# Nanobody design against a HigB family toxin

The target is a type II toxin-antitoxin system HigB family toxin from Cyanophyceae.

Target sequence: MKTDRIDSKDFFLFFPLKRGGFKPQFIGNFTVFNINGNRYRLIVSIDYKRQLIYIKYILTHGEYDKEYWKNDPCF

Starting nanobody, numbered sequentially along the chain: QVQLVESGGGLVQAGDSLRLSCAASGRTFSIVIMGWFRQAPGKERERVASIIVSIGSTDYADSVKGRFTISRDNAKRTLYLQMNTLKPEDTAVYYCAALFRTGLAYWGQGTQVTVSS

In silico complex, binder last:
């Protein structure tokens, strides 16, 4: 059986929401999370029709601020 | 197309140490994050520790911070959990899991850890 559904339960088991300021940011076609104590930015693409989450980038704070990830054709 | 096989569980006394291993085989190139999870009877599965494969950054649940250490041997495709100063509340089935770039997770079958007082 092919599955095209987002398994958000499993995804968020790896990235449990933490108290105090942790929330996703929607920027262009990407969704951005702070992970590992706000040391890294996790950038994902969500295909809502197929219910899939694709992990595009995991960047340090400095790499994120340079915004090269916005040059991605999917942005 | 990934198999995860845990080992190293068992029955130990409070204060003891255990080291869990998780051997990964198959198509492992797309694994982004690996982790250890645990589930005690009647409780929800919870993340214990995780490691971002490409950069080695780790994160821990508050309840195990300072006592448990996650590590990975990239050459052997093996994930470890060193558990020191074990407490009865650490009793659970421990699961190895891998999160793929596609957002899908693969799970091992689990290994029982029982800590008696």
């Amino acid at each position: 059986m092919k599955t095209d559904r987002i398994d958000s339960k499993d995804f968020f088991l790896f990235f449990p929401l933490k108290r105090g300021g942790f929330k996703p940011q929607f920027i262009g076609n990407f969704t951005v999370f702070n992970i590992n104590g706000n040391r890294y930015r996790l950038i994902v693409s969500i295909d809502y029709k197929r219910q899939l989450i694709y992990i595009k980038y995991i960047l340090t704070h400095g790499e994120y601020d340079k915004e090269y990830w916005k040059n991605d054709p999917c942005f | 197309q990934v198999q995860l096989v845990e080992s190293g569980g068992g029955l130990v006394q409070a204060g003891d140490s255990l080291r869990l291993s998780c051997a990964a085989s198959g198509r492992t190139f797309s694994i982004v994050i690996m982790g250890w999870f645990r589930q005690a009877p009647g409780k929800e599965r919870e993340r214990v520790a995780s490691i971002i494969v490409s950069i080695g950054s780790t994160d821990y649940a508050d309840s195990v911070k300072g006592r448990f250490t996650i590590s990975r041997d990239n050459a052997k495709r093996t994930l470890y959990l060193q558990m020191n100063t074990l407490k009865p509340e650490d009793t659970a089935v421990y699961y190895c899991a891998a999160l793929f770039r596609t957002g899908l997770a693969y799970w091992g079958q689990g290994t029982q850890v029982t800590v008696s007082s």

All structures and binding outcomes here are computed predictions, not measurements.

1. The first step changed binder Leu99 to Asn in CDR3, and the predicted complex was far less tight than with the baseline, the starting design. Leucine had nestled among target Phe11, Phe14, Phe15 and Ile55. The variant could not be placed reliably, plausibly because a polar amide suits such greasy surroundings poorly.

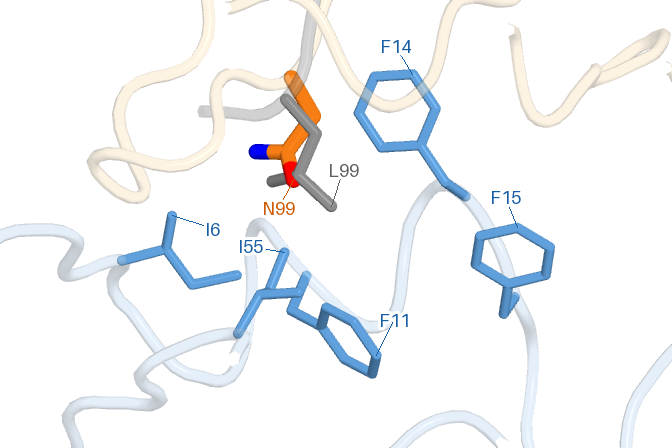
Leu99 to Asn near target Phe11, Phe14, Phe15 and Ile55, with the old side chain gray, the new one orange and target residues blue. Each close-up shows one of several predicted models, with close polar atoms joined by dashes; some don't hold up in repeat predictions, and the text doesn't count them.

2. The CDR2 changes Ile55 to Leu and Asp59 to Tyr gave a variant likely to bind about as well as the baseline, which was retained. Leucine kept the contact with target Tyr40 and also reached Ile58. Tyrosine gave up the aspartate's salt bridge to target Lys18 and only grazed Asn36. Gains and losses may have cancelled.

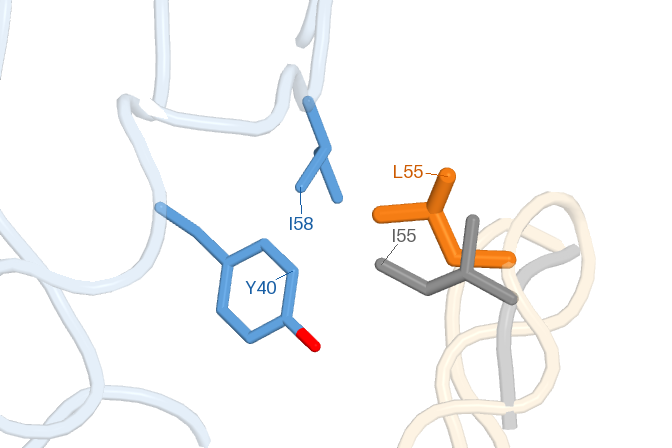
Ile55 to Leu, with target Tyr40 and Ile58.

3. Introducing Ser57 to Pro in CDR2 left predicted affinity about level, and was not adopted. Proline still lay against target Tyr40 but lacked the serine's hydrogen bond to Asn36, and binder Thr58 lost its backbone bond to target Arg39. These bonds apparently contributed little.

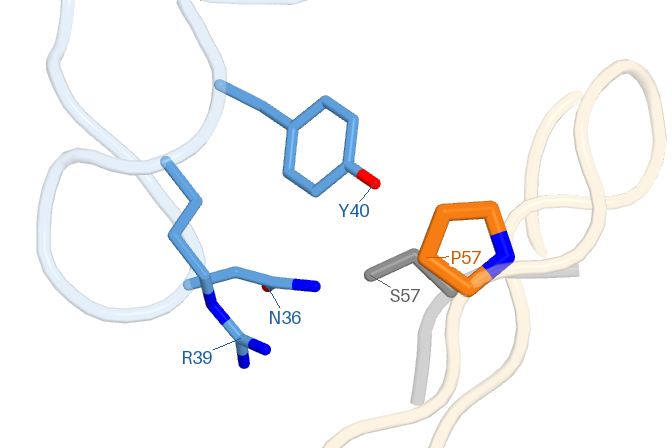
Ser57 to Pro, with target Asn36, Arg39 and Tyr40.

4. Next to the baseline, the variant with Thr58 to Ser and Leu99 to Tyr was predicted to bind better, and both changes were carried forward. Tyrosine kept the leucine's hydrophobic partners, reached target Asp10 and hydrogen-bonded to the backbone of target Ile53, while binder Gly103 lost its bond to that residue. Ser58 lacked the threonine's backbone bond to target Arg39. Tyrosine looked the likelier contributor, though this step could not separate them.

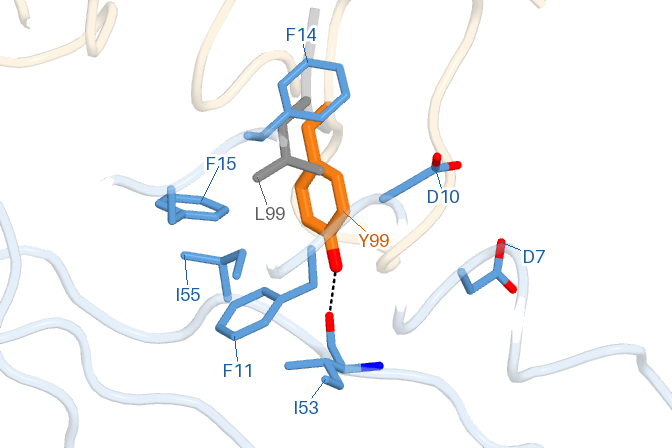
Leu99 to Tyr, with target Asp10, Phe11, Phe14, Phe15, Ile53 and Ile55.

5. With Gly35 to Arg, Ser57 to Arg, Arg101 to Asp and Thr102 to Ser applied, predicted binding was greatly reduced. No dependable binding mode emerged. Binder Gly35 had sat at the edge of target Phe14, perhaps leaving no room for arginine, and Arg101 had hydrogen-bonded to the backbone of target Ile55 and Lys56. No single change could be blamed.

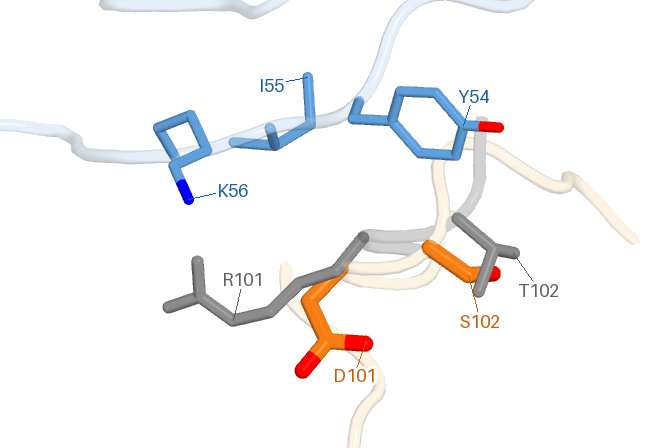
Arg101 to Asp and Thr102 to Ser, laid onto the earlier design's pose, with target Tyr54, Ile55 and Lys56.

6. Binder Ile55 to Leu, now alone, gave a tighter predicted complex and became the baseline. Both side chains leaned on target Tyr40, so the contacts did not explain the gain. Step 2 had included this change, but alongside Asp59 to Tyr and in a different background.

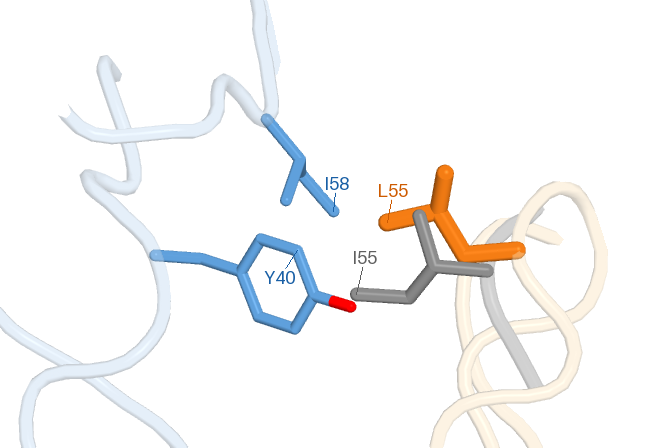
Ile55 to Leu, with target Tyr40 and Ile58.

7. The Tyr99 to Trp variant was likely to bind far less avidly than the baseline. The indole stayed among the target's phenylalanines and reached Ile6, but the hydrogen bond to the target Ile53 backbone disappeared, as did binder Ala105's contact with target Asp10. Extra hydrophobic bulk apparently could not replace the tyrosine's fit and hydroxyl.

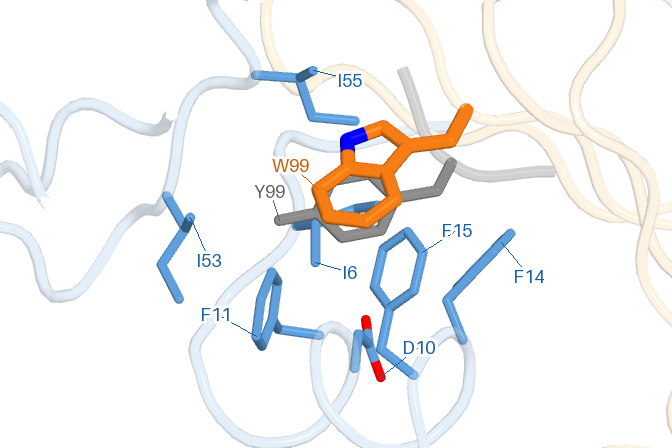
Tyr99 to Trp, with target Ile6, Phe11, Phe14, Phe15 and Ile53.

8. Introducing Met34 to Ile, Ser58 to Thr, Phe100 to Leu and Ala105 to Ile raised predicted affinity, and all were kept. In CDR3, alanine had met only target Asp10, whereas isoleucine also covered Phe14. Binder Ile34 and Thr58 made no lasting contact, and Leu100, like the phenylalanine, merely brushed target Ile55. Added burial of Phe14 was a plausible cause, but was not isolated.

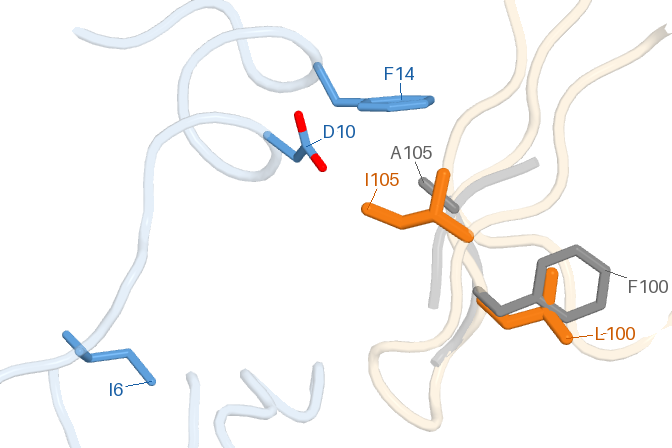
Ala105 to Ile and Phe100 to Leu, with target Ile6, Asp10 and Phe14.

9. The variant with Ile52 to Leu, Tyr99 to Asp, Leu104 to Phe and Ile105 to Pro was predicted to bind far worse than the baseline. Asp99 lost the tyrosine's hydrophobic contacts and sat near the like charge of target Asp10, and Pro105 no longer reached Phe14. The binder shifted, and binder Arg101 lost its backbone bond to target Ile55. New hydrophobic contacts from binder Leu52 evidently did not compensate.

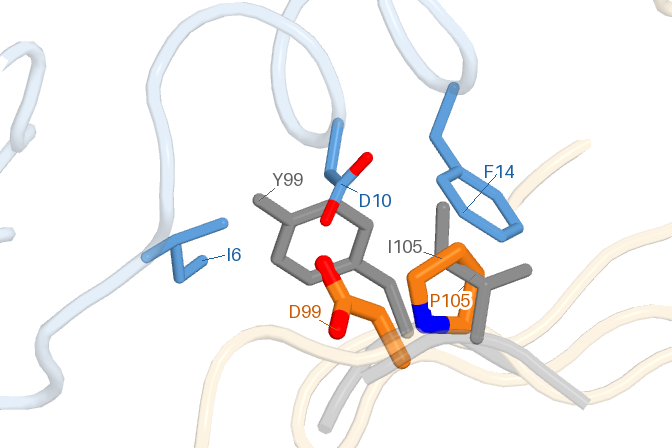
Tyr99 to Asp and Ile105 to Pro, with the old binder laid onto the new pose, near target Ile6, Asp10 and Phe14.

10. With Leu55 to Val and Tyr99 to Leu applied, modelled binding was sharply reduced. The shorter valine touched target Tyr40 but no longer Ile58. Leu99 kept the hydrophobic partners but had no hydroxyl for the target Ile53 backbone. The binder moved, taking its framework Trp107 off target Phe14. Either change could have contributed.

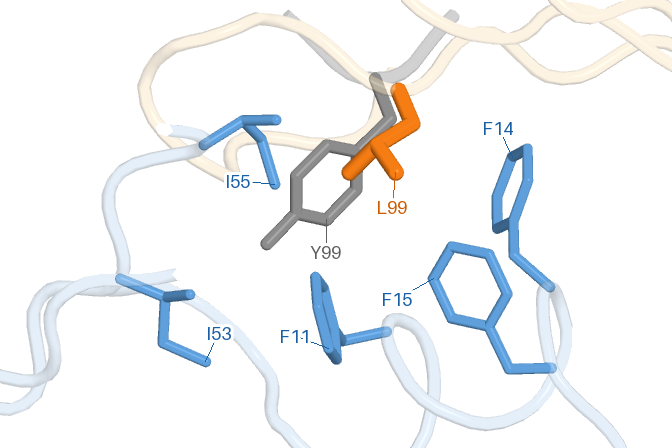
Tyr99 to Leu, with target Phe11, Phe14, Phe15, Ile53 and Ile55.

11. Ala97 to Leu, at the base of CDR3, gave a much looser predicted complex. Both residues contacted target Phe14, but with leucine the binder shifted: its Trp107 left target Leu13 and Phe14, and its Arg101 lost the backbone bond to target Ile55. The larger side chain probably acted as a wedge.

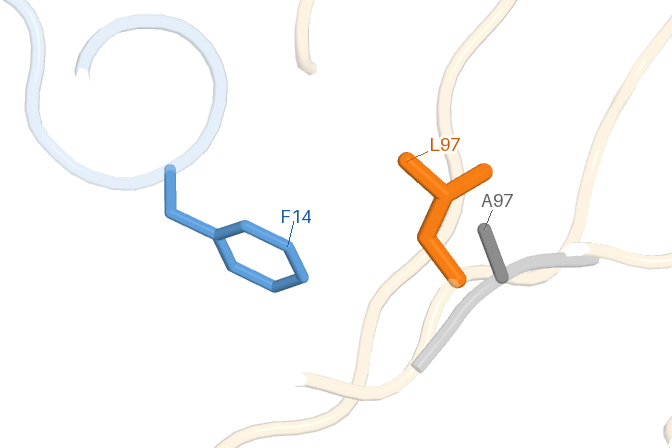
Ala97 to Leu, with target Phe14.

12. The Ile105 to Leu variant was expected to bind far less avidly than the baseline. Both isomers touched target Asp10 and Phe14, so the contacts left the loss unexplained. Isoleucine's branching close to the backbone may fit this spot better.

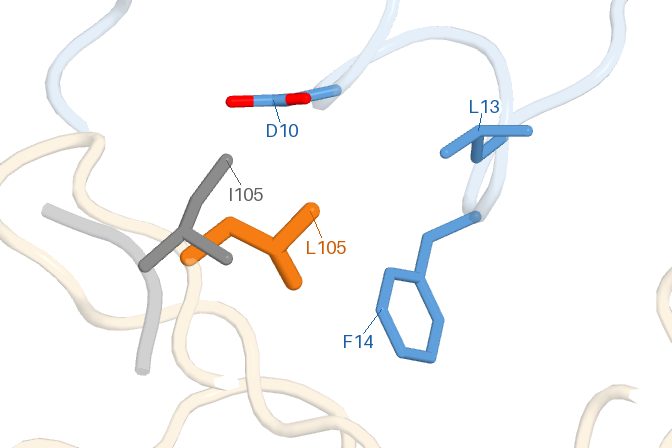
Ile105 to Leu, with target Asp10, Leu13 and Phe14.

13. Introducing Tyr99 to Leu alone greatly lowered predicted affinity. As in step 10, the hydrophobic partners remained, but the bond to target Ile53 vanished, the binder moved and its Trp107 left target Phe14. This isolated the value of tyrosine, and suggested that it had driven the gain in step 4.

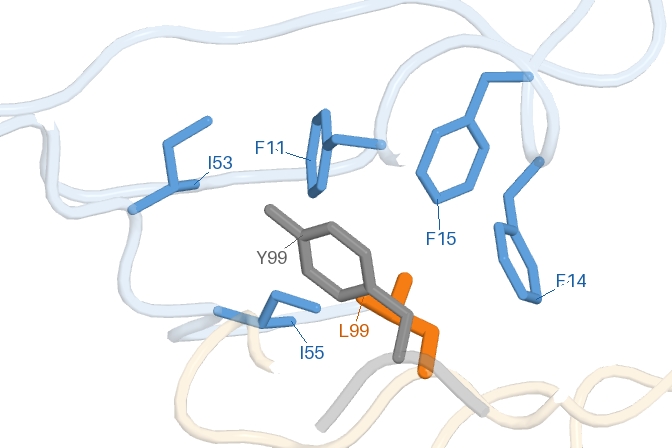
Tyr99 to Leu, with target Phe11, Phe14, Phe15, Ile53 and Ile55.

14. Next to the baseline, the variant with Val32 to Tyr, Ile52 to Val, Arg101 to Ile and Gly103 to Leu was predicted to bind far worse. Its placement was too uncertain to read contacts from. Binder Val32 had rested against target Phe15 and Ile55, while Arg101 and Gly103 had run alongside the target strand from Leu52 to Ile55. Crowding there was possible, but the cause remained unresolved.

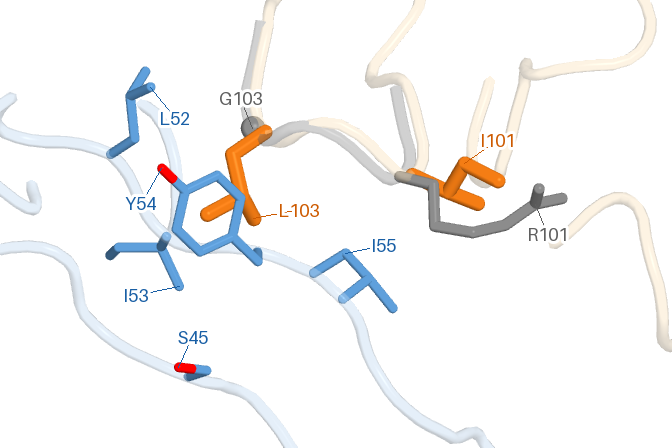
Gly103 to Leu and Arg101 to Ile, laid onto the earlier design's pose, with target Leu52, Ile53, Tyr54 and Ile55.

15. With Tyr99 to Ser applied, predicted binding fell steeply. Serine touched only target Phe14 and made no bond to Ile53, and the binder shifted. A hydroxyl was apparently of little use without the ring to fill the space and carry it to the strand.

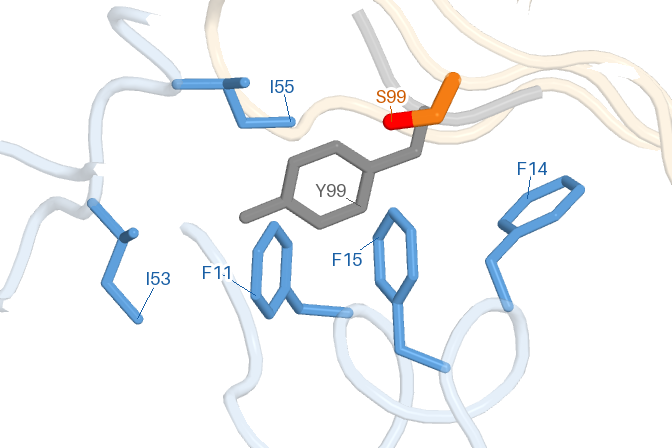
Tyr99 to Ser, with target Phe11, Phe14, Phe15, Ile53 and Ile55.

16. Leu55 to Tyr with Asp59 to Val gave a predicted complex about as tight as the baseline's, and was not adopted. Tyr55 kept target Tyr40 and Ile58, reached Thr60 and hydrogen-bonded to the Ile58 backbone. Val59 lost the aspartate's contact with target Pro16, while binder Tyr99 and Trp107 slipped off target Phe15 and Phe14, respectively. These losses may have offset the gains.

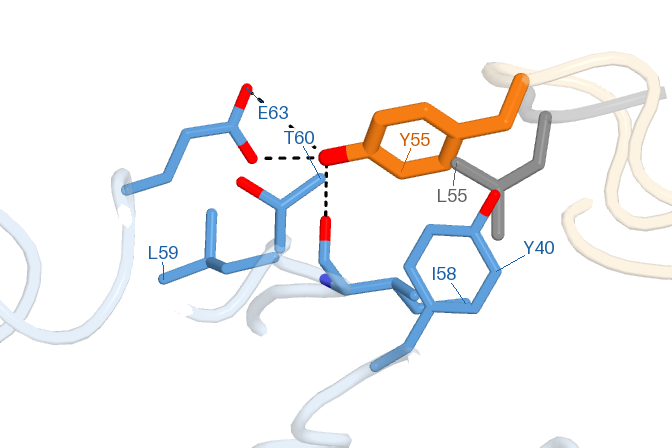
Leu55 to Tyr, with target Tyr40, Ile58 and Thr60.

The best design came from step 8, with a confidently modelled interface and far better predicted binding than the start. It carried Met34 to Ile, Ile55 to Leu, Leu99 to Tyr, Phe100 to Leu and Ala105 to Ile, with position 58 back at threonine.

Final sequence: QVQLVESGGGLVQAGDSLRLSCAASGRTFSIVIIGWFRQAPGKERERVASIIVSLGSTDYADSVKGRFTISRDNAKRTLYLQMNTLKPEDTAVYYCAAYLRTGLIYWGQGTQVTVSS

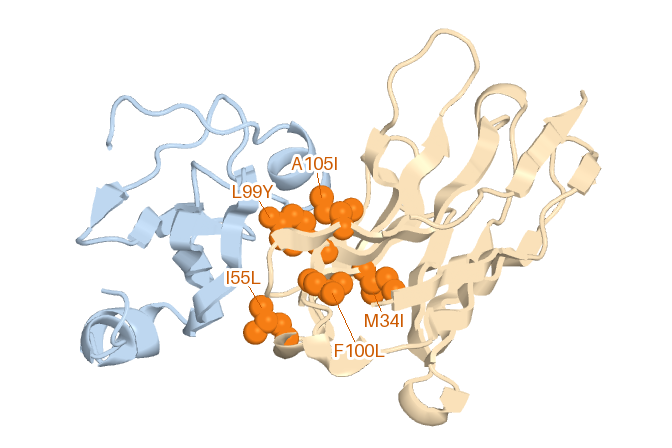
The final complex, with the target pale blue, the binder pale orange and side chains that differ from the start as orange spheres.

The predictions favor a binder that closely covers the target's hydrophobic patch of Phe11, Leu13, Phe14, Phe15 and Ile55 while hydrogen-bonding to the adjoining strand. Tyrosine is preferred at binder position 99, with its ring in the patch and its hydroxyl at the target Ile53 backbone; Leu, Trp, Ser and Asn all fared much worse. Around target Phe14, the models favor a small residue at binder 97 and isoleucine over leucine at 105, supported by binder Ile33, Phe37, Arg47 and Trp107. Binder Val32 covers target Phe15 and Ile55, and binder Arg101 pairs with the latter backbone to backbone.

CDR2 appears more forgiving: leucine at binder 55 suits target Tyr40 and Ile58, and the polar contacts of binder 57 to 59 seem dispensable. The predictions argue against extra bulk at binder 97, against small polar residues at 99 and, less certainly, against a negative charge beside target Asp10.